# Substitutions in a minibinder against ScpB

The target was the SMC-Scp complex subunit ScpB from Chloroflexota.

Target sequence: MAQRPRPKPKASMLKRPTADTKFIIDYDWWDKSDLDLKTYLLTRLPIDEDVPAEADTDEVDLVDSETGEVYRVDGFQYIVQTYFSQLPEDFATRTSLVDAVFCVLLANANIPMTAQEIADRVHRPVNTILKTVGGPKIYQGIRPILDE

Starting binder sequence: NEEIRERIAMVLRMLATTGDQIEDQEAKLAGGHPRSERVIAFLKRQEAKIIRQLEKQQKKLAEAIAAENQ

Co-folded model of the target and the binder:
């Protein structure tokens, strides 16, 4: 009777992303790269006639329209909530795939989304999403959440 | 080195975009749109931030090249 080798767990075992794998924007990637994500987002805005004072500040006071309570958010969250929280249904037709995934994650408040959810939102095949942002190279901080 | 060069390319695109916006607003100001003065001031502050990021990345590239030659 032949004995089968016992598999050993490895801390470094690599998992491959699937359609059910969730993705996020890793803000630490921006910091480690010495890139200012807030400045990057501001260059994406169409600056025509007015610049809201809040775009240039580190902190913003907001008023809850339901309760009237004043609460403070940082300027980055203000920009995301104000300018990147809503995307036209066809927004992805005019952007690169990496930018489209980035914008979808921002519009979702950077709450993790599966590759399938992202694919459905940008109207591209899930395998295209996986090929583009599911590999070892990090584009604009986009990475899969593996082994957590 | 290639990753740093890609970051430099991104920062250069940001700088080009901001420069085009400044030129557009300067034309509007010359055309009698005084509100453009405030927008130009904002855009120039952004331009300075982008230039500082570019300088940081260029320094990192130079250091990486120097380390590679040792």
């Amino acid at each position: 009777m032949a004995q089968r080798p016992r598999p050993k767990p490895k801390a470094s075992m690599l998992k491959r992303p699937t359609a059910d794998t969730k993705f996020i924007i890793d803000y630490d990637w921006w910091d480690k790269s010495d890139l200012d994500l807030k400045t990057y987002l501001l260059t994406r805005l169409p600056i025509d006639e007015d610049v809201p004072a809040e775009a240039d500040t580190d902190e913003v006071d907001l008023v809850d329209s339901e309760t009237g309570e004043v609460y403070r958010v940082d300027g980055f969250q203000y920009i995301v909530q104000t300018y990147f929280s809503q995307l036209p249904e066809d927004f992805a037709t005019r952007t690169s795939l990496v930018d489209a995934v980035f914008c979808v994650l921002l519009a979702n408040a950077n709450i993790p989304m599966t590759a399938q959810e992202i694919a459905d939102r940008v109207h591209r095949p899930v395998n295209t999403i996986l090929k583009t942002v599911g590999g070892p190279k990090i584009y604009q901080g986009i990475r899969p959440i593996l082994d957590e | 080195n290639e990753e740093i060069r890609e970051r430099i390319a991104m920062v250069l695109r940001m700088l080009a975009t901001t420069g085009d916006q400044i030129e557009d607003q300067e034309a509007k100001l010359a055309g009698g749109h005084p509100r453009s003065e405030r927008v130009i001031a904002f855009l120039k502050r952004q331009e300075a931030k982008i230039i500082r990021q570019l300088e940081k990345q260029q320094k990192k590239l130079a250091e990486a090249i120097a380390a590679e030659n040792q």

All structures and binding outcomes here were predicted by computation, not measured experimentally.

## Glu6 to Asp and Arg35 to Lys

Changing binder Glu6 to Asp and Arg35 to Lys was predicted to strengthen binding. In the first helix, the shorter Asp6 kept the salt bridge to target Lys137. In the second, Lys35 lay against target Glu49, whereas arginine had paired with target Asp50. Both substitutions preserved charge, and neither could be credited alone. This variant became the working design.

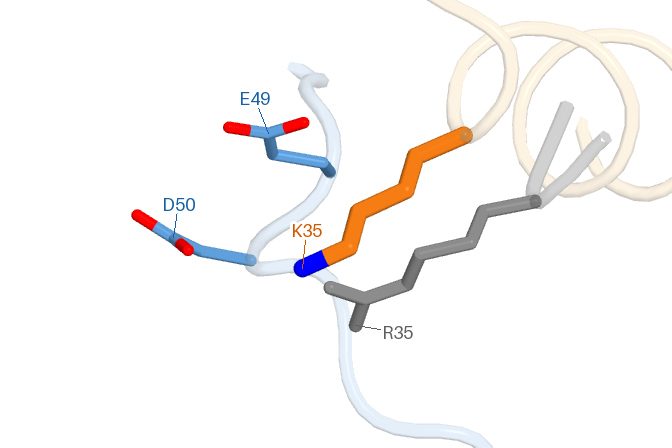
Arg35 to Lys beside target Glu49 and Asp50, with the old side chain gray, the new one orange and target residues blue. In every panel, a dashed line is a polar contact in that particular model; the description keeps to bonds found in a majority of the models.

## Arg7 to Glu and Lys28 to Leu

With Arg7 changed to Glu and Lys28 to Leu, the binder was much less likely to bind, by the model. Arg7 had rested against target Trp29, Ser33 and Leu35, but glutamate reached only Leu35, and its charge probably suited this acidic target poorly. Leu28 lost the lysine's marginal contact with target Asp48. Neither substitution was kept.

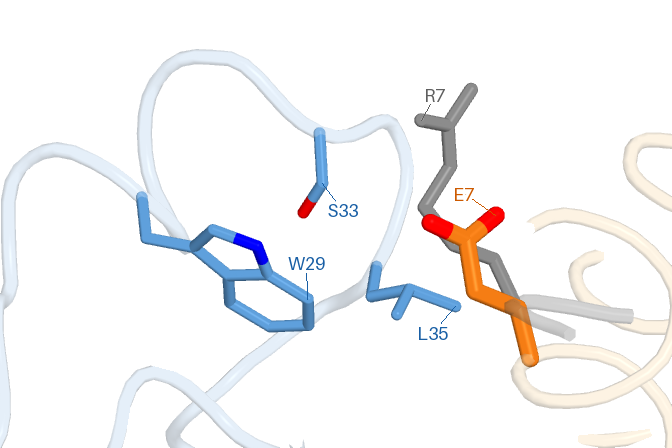
Arg7 to Glu with target Trp29, Ser33 and Leu35.

## Leu43 to Val and Gln53 to Ser

The variant carrying Leu43 to Val and Gln53 to Ser was expected to be a weaker binder. In the second helix, Val43 no longer reached target Ile47. Ser53 hydrogen-bonded to the backbone of target Asp34 instead of Asp36 and lost the glutamine's packing there. Both smaller side chains may have left the interface underfilled, and the pair was dropped.

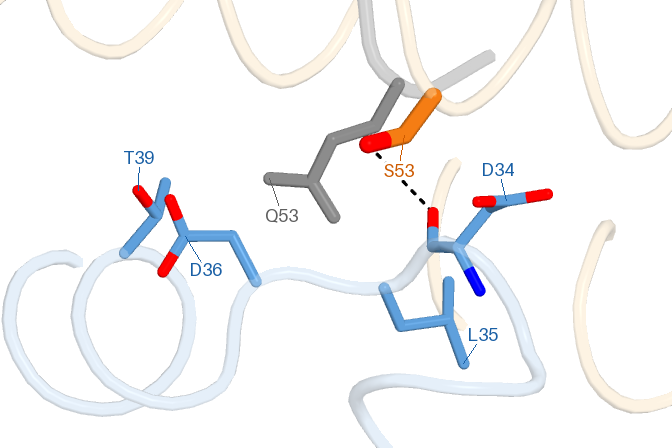
Gln53 to Ser with target Asp34, Leu35, Asp36 and Thr39.

## Asp6 to Glu and Met14 to Leu

Returning Asp6 to Glu while changing Met14 to Leu was predicted to weaken binding greatly. The salt bridge to target Lys137 survived, making position 14 the likelier cause. Methionine had spanned target Thr39, Tyr40 and Thr43, while the shorter, branched leucine met only Tyr40. Farther along the helix, binder Gln21 and Gln25 lost their hydrogen bonds to the target backbone. The working design stood.

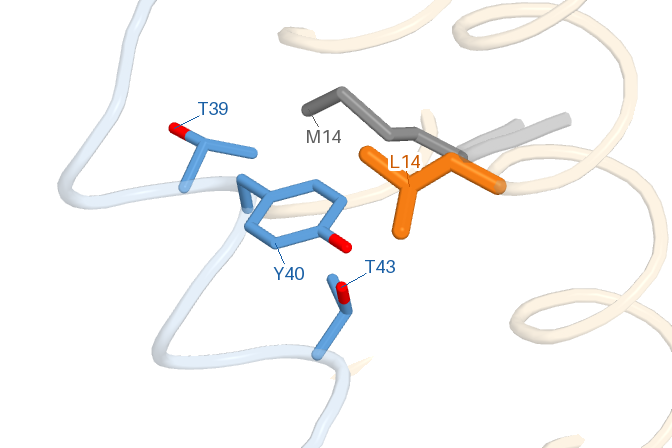
Met14 to Leu with target Thr39, Tyr40 and Thr43.

## Glu3 to Asp and Gln57 to Ala

Substituting Glu3 to Asp and Gln57 to Ala made binding far less likely, by the model. Position 3 had no persistent target contact either way. Gln57, late in the second helix, had hydrogen-bonded to the backbone of target Ser33 and Asp34 and touched Leu35. Alanine did none of this, which plausibly explained the result. The variant was discarded.

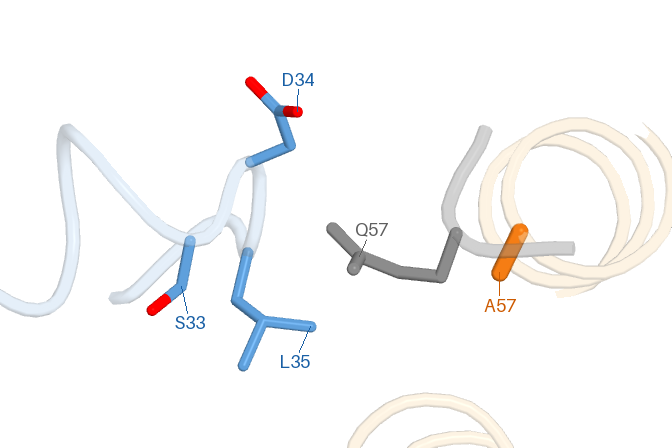
Gln57 to Ala with target Ser33, Asp34 and Leu35.

## Thr17 to Ser and Phe42 to Trp

A much weaker binder was expected from Thr17 to Ser with Phe42 to Trp. Ser17 gained a hydrogen bond to the backbone of target Thr43, which threonine had only grazed. Trp42 retained the phenylalanine's contacts with target Leu42, Ile47 and Val51, lost Ala55, and hydrogen-bonded to Asp56. These contacts did not explain so large a setback, and the pair was rejected.

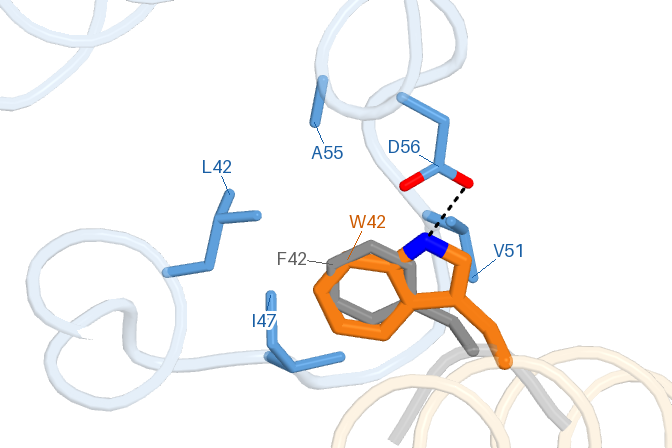
Phe42 to Trp with target Leu42, Ile47, Val51, Ala55 and Asp56.

## Val11 to Glu and Ile50 to Val

Val11 to Glu together with Ile50 to Val was predicted to weaken binding severely, and the binder could not be placed reliably. Val11 had brushed target Leu35, and Ile50 had rested on target Thr39. Adding charge beside a hydrophobic patch and shortening a packing side chain could each have hurt. Neither was retained.

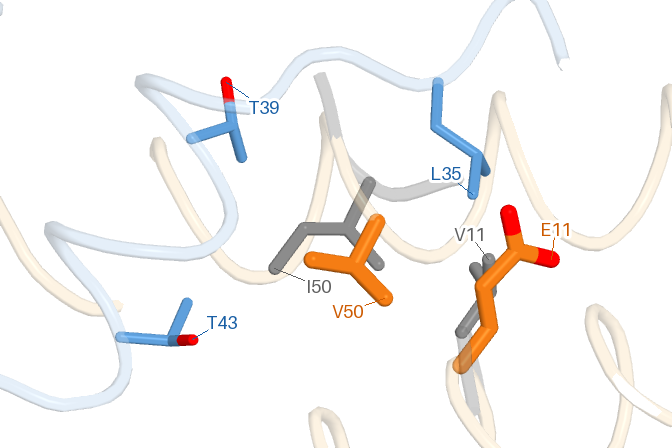
Ile50 to Val and Val11 to Glu with target Leu35, Thr39 and Thr43.

## Glu2 to Gln and Gln53 to His

By the model, the variant with Glu2 to Gln and Gln53 to His was less likely to bind. Neutralizing position 2, near the binder's amino terminus, removed its salt bridge to target Lys137. His53 lay against target Leu35 and Asp36 and, like serine earlier, shifted the backbone hydrogen bond from Asp36 to Asp34. Either change may have been responsible, and both were set aside.

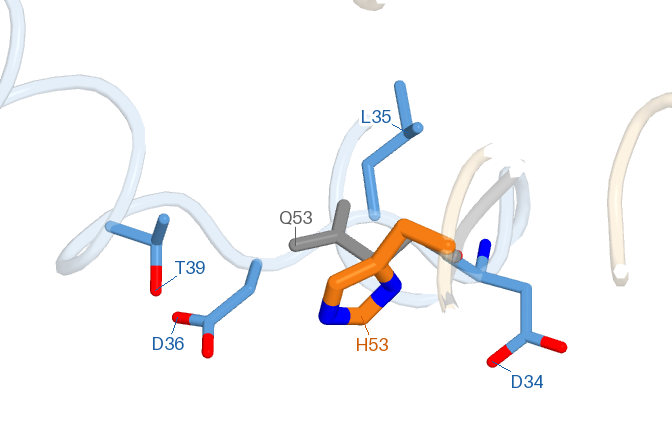
Gln53 to His with target Asp34, Leu35, Asp36 and Thr39.

## Arg7 to Ile and Gln53 to Met

Combining Arg7 to Ile with Gln53 to Met was expected to give a stronger binder. Ile7 kept contact with target Trp29 and Leu35, though not Ser33. Met53 gave up the backbone hydrogen bond but extended across target Leu35, Asp36 and Thr39. Elsewhere, binder Glu3 gained a hydrogen bond to target Trp29, and binder Lys49 a salt bridge to target Asp56. Nonpolar packing around target Leu35 from both helices probably helped, although the contributions were not separated. This became the working design.

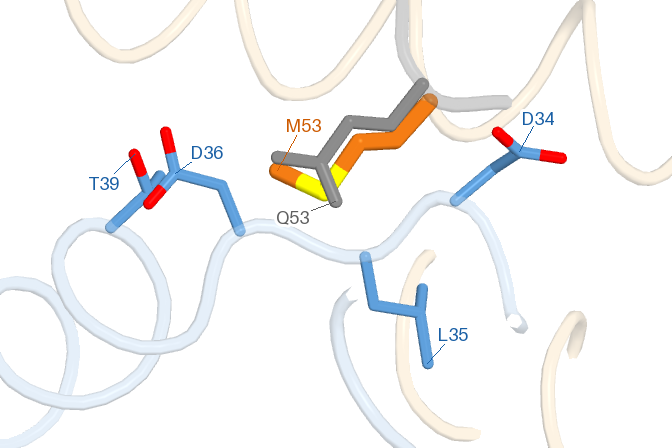
Gln53 to Met with target Asp34, Leu35, Asp36 and Thr39.

## Met10 to Tyr and Leu43 to Met

Binding was predicted to weaken sharply with Met10 to Tyr and Leu43 to Met. Met10 had nestled among target Trp30, Leu35 and Tyr40; tyrosine, perhaps too bulky and rigid for that space, contacted Gln140 instead. Met43 lost target Ile47, as valine had. Binder Glu3 and Ile7 also parted from target Trp29. The variant was dropped.

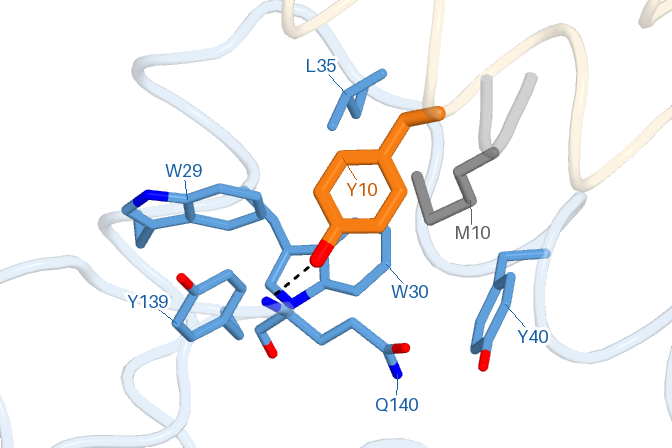
Met10 to Tyr with target Trp30, Leu35, Tyr40 and Gln140.

## Ile7 to Trp and Phe42 to Asn

Ile7 to Trp paired with Phe42 to Asn was far less likely to bind, by the model, and yielded no dependable complex. Tryptophan may have crowded target Trp29 and Leu35, where isoleucine had fitted. The small, polar asparagine was unlikely to replace the phenyl ring against target Leu42 and Ile47. Neither was carried forward.

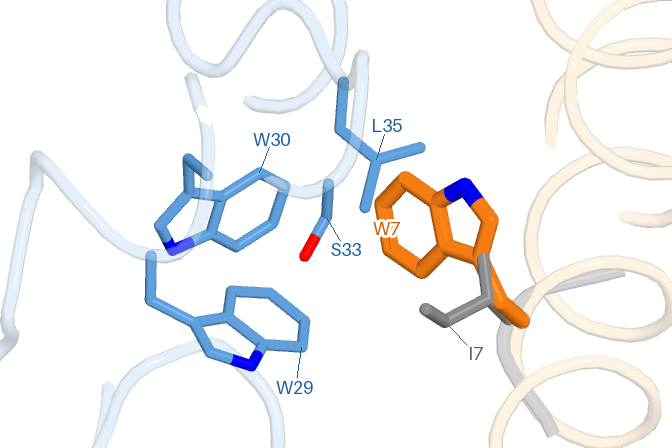
Ile7 to Trp, laid onto the earlier design's pose, with target Trp29, Trp30, Ser33 and Leu35.

## Ile7 to Gln and Gln21 to Arg

Changing Ile7 to Gln and Gln21 to Arg gave what was expected to be a weaker binder. Gln7 hydrogen-bonded to target Ser33 and still touched Leu35, but left Trp29. Arg21 kept the bond to the backbone of target Leu45 and added one to that of Thr43, yet both it and binder Leu43 lost target Ile47. The new polar contacts apparently did not repay the lost packing, and the working design was unchanged.

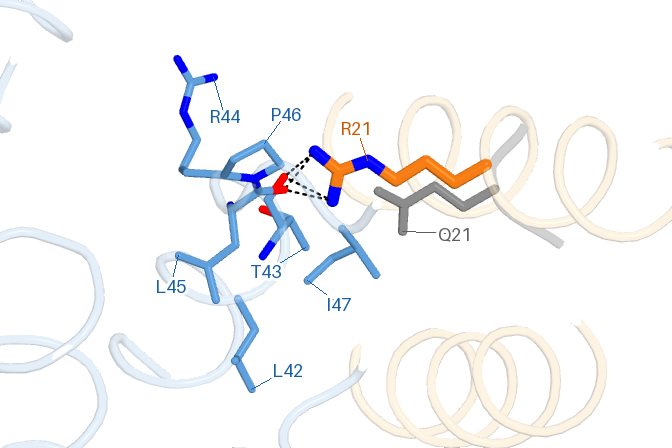
Gln21 to Arg with target Thr43, Leu45 and Ile47.

## Asp6 to Leu and Met53 to Trp

Asp6 to Leu with Met53 to Trp was predicted to weaken binding greatly, leaving the binding mode uncertain. Leucine could not form the aspartate's salt bridge to target Lys137. Tryptophan may have been too large for the space methionine occupied beside target Leu35, Asp36 and Thr39. Both were rejected.

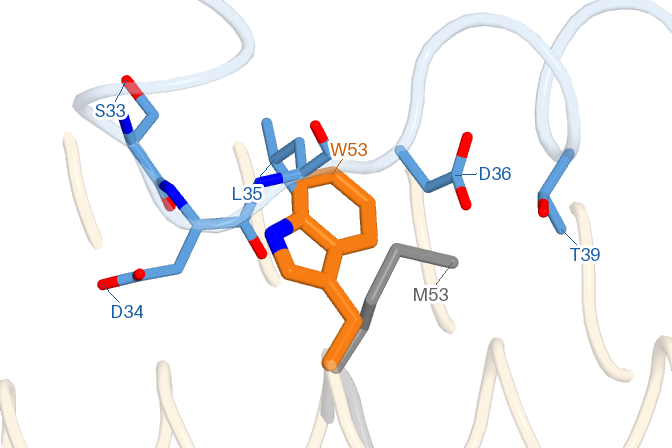
Met53 to Trp, laid onto the earlier design's pose, with target Leu35, Asp36 and Thr39.

## Met10 to Ser and Met53 to Ile

The model made binding much less likely after Met10 to Ser and Met53 to Ile, and gave no trustworthy arrangement of the chains. Both methionines had contacted target Leu35. Serine was probably too small and polar to fill the site by target Trp30 and Tyr40, while the branched isoleucine lacked methionine's reach. The pair was not kept.

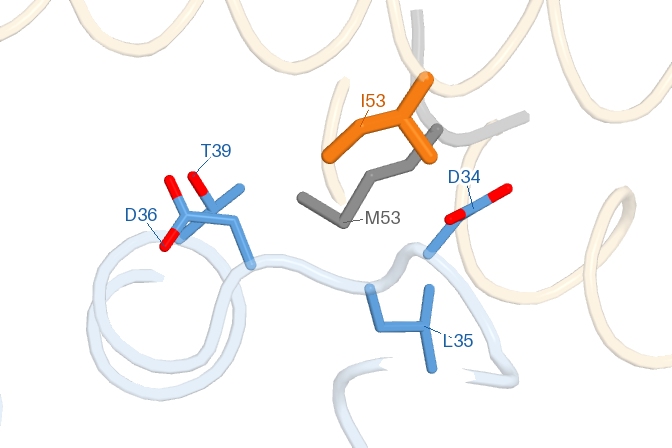
Met53 to Ile with target Asp34, Leu35, Asp36 and Thr39.

## Met14 to Tyr and Lys35 to Met

The variant with Met14 to Tyr and Lys35 to Met was expected to be a far weaker binder, and its placement was unreliable. Tyrosine, like leucine, may have lacked the slender shape needed along target Thr39, Tyr40 and Thr43. Met35 also removed a positive charge beside target Glu49. The working design stayed in place.

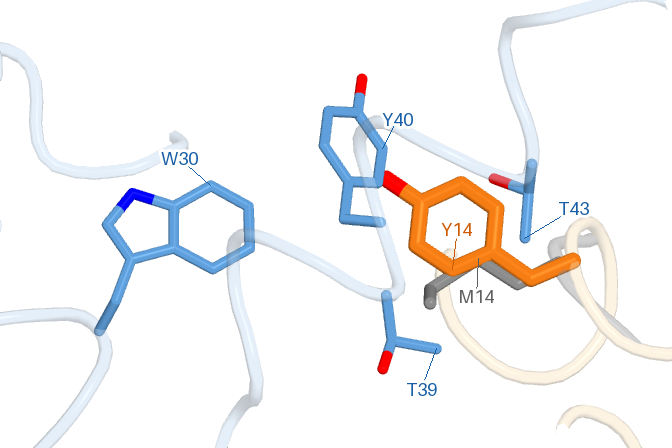
Met14 to Tyr, laid onto the earlier design's pose, with target Trp30, Thr39, Tyr40 and Thr43.

## Phe42 to Leu and Met53 to Phe

Phe42 to Leu and Met53 to Phe were together predicted to weaken binding substantially. Binder Leu42 kept target Ile47 and Asp56 but no longer reached the target's own Leu42. Phe53 touched only target Leu35, and binder Ile50 lost target Thr39. Poorer fit at both ends of this stretch of helix was a plausible cause, and the variant was discarded.

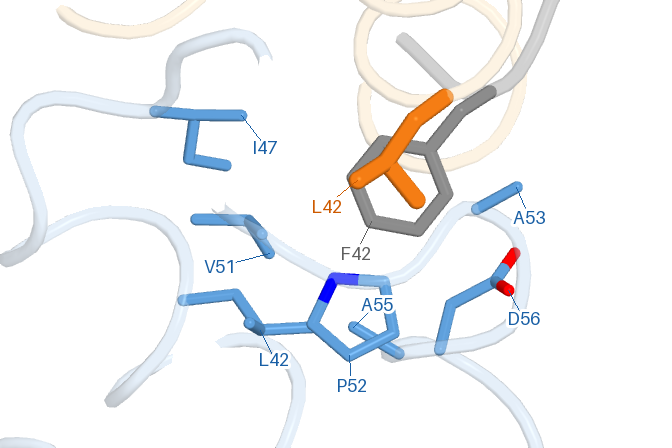
Phe42 to Leu with target Leu42, Ile47, Val51 and Asp56.

## The final design

The best design carried Glu6 to Asp, Arg7 to Ile, Arg35 to Lys and Gln53 to Met. It was expected to be a stronger binder than the starting design, and its interface was modelled with confidence.

Final binder sequence: NEEIRDIIAMVLRMLATTGDQIEDQEAKLAGGHPKSERVIAFLKRQEAKIIRMLEKQQKKLAEAIAAENQ

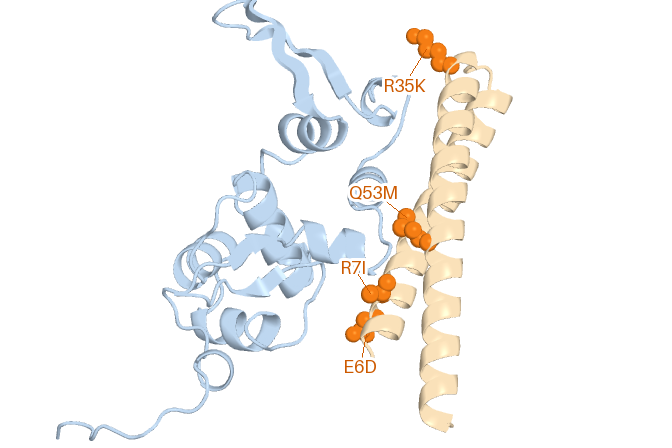
The final complex, with the target pale blue, the binder pale orange and side chains that differ from the start as orange spheres.

## What the predictions favored

Because substitutions came in pairs, preferences at single positions remained inferences. The predictions favored a closely fitted nonpolar core: binder Ile7 against target Trp29 and Leu35, flexible methionines at 10, 14 and 53 across target Trp30, Leu35, Thr39, Tyr40 and Thr43, and binder Ile50 on Thr39. Binder Phe42 and Leu43 covered a second patch around target Ile47.

Around this core, they favored an acid at binder position 6 for target Lys137, and basic side chains at 35, 45, 49 and 60 facing target Glu49, Asp56 and Asp34. Binder glutamines at 21, 25 and 57 supplied hydrogen bonds to the target backbone.

The changes to avoid were aromatic, branched or small replacements for the methionines, resizing Phe42, shortening Leu43, Ile50 or Gln57, placing acids at 7 or 11, and removing charges that faced opposite charges on the target. Extra hydrogen bonds did not appear to compensate for lost nonpolar packing.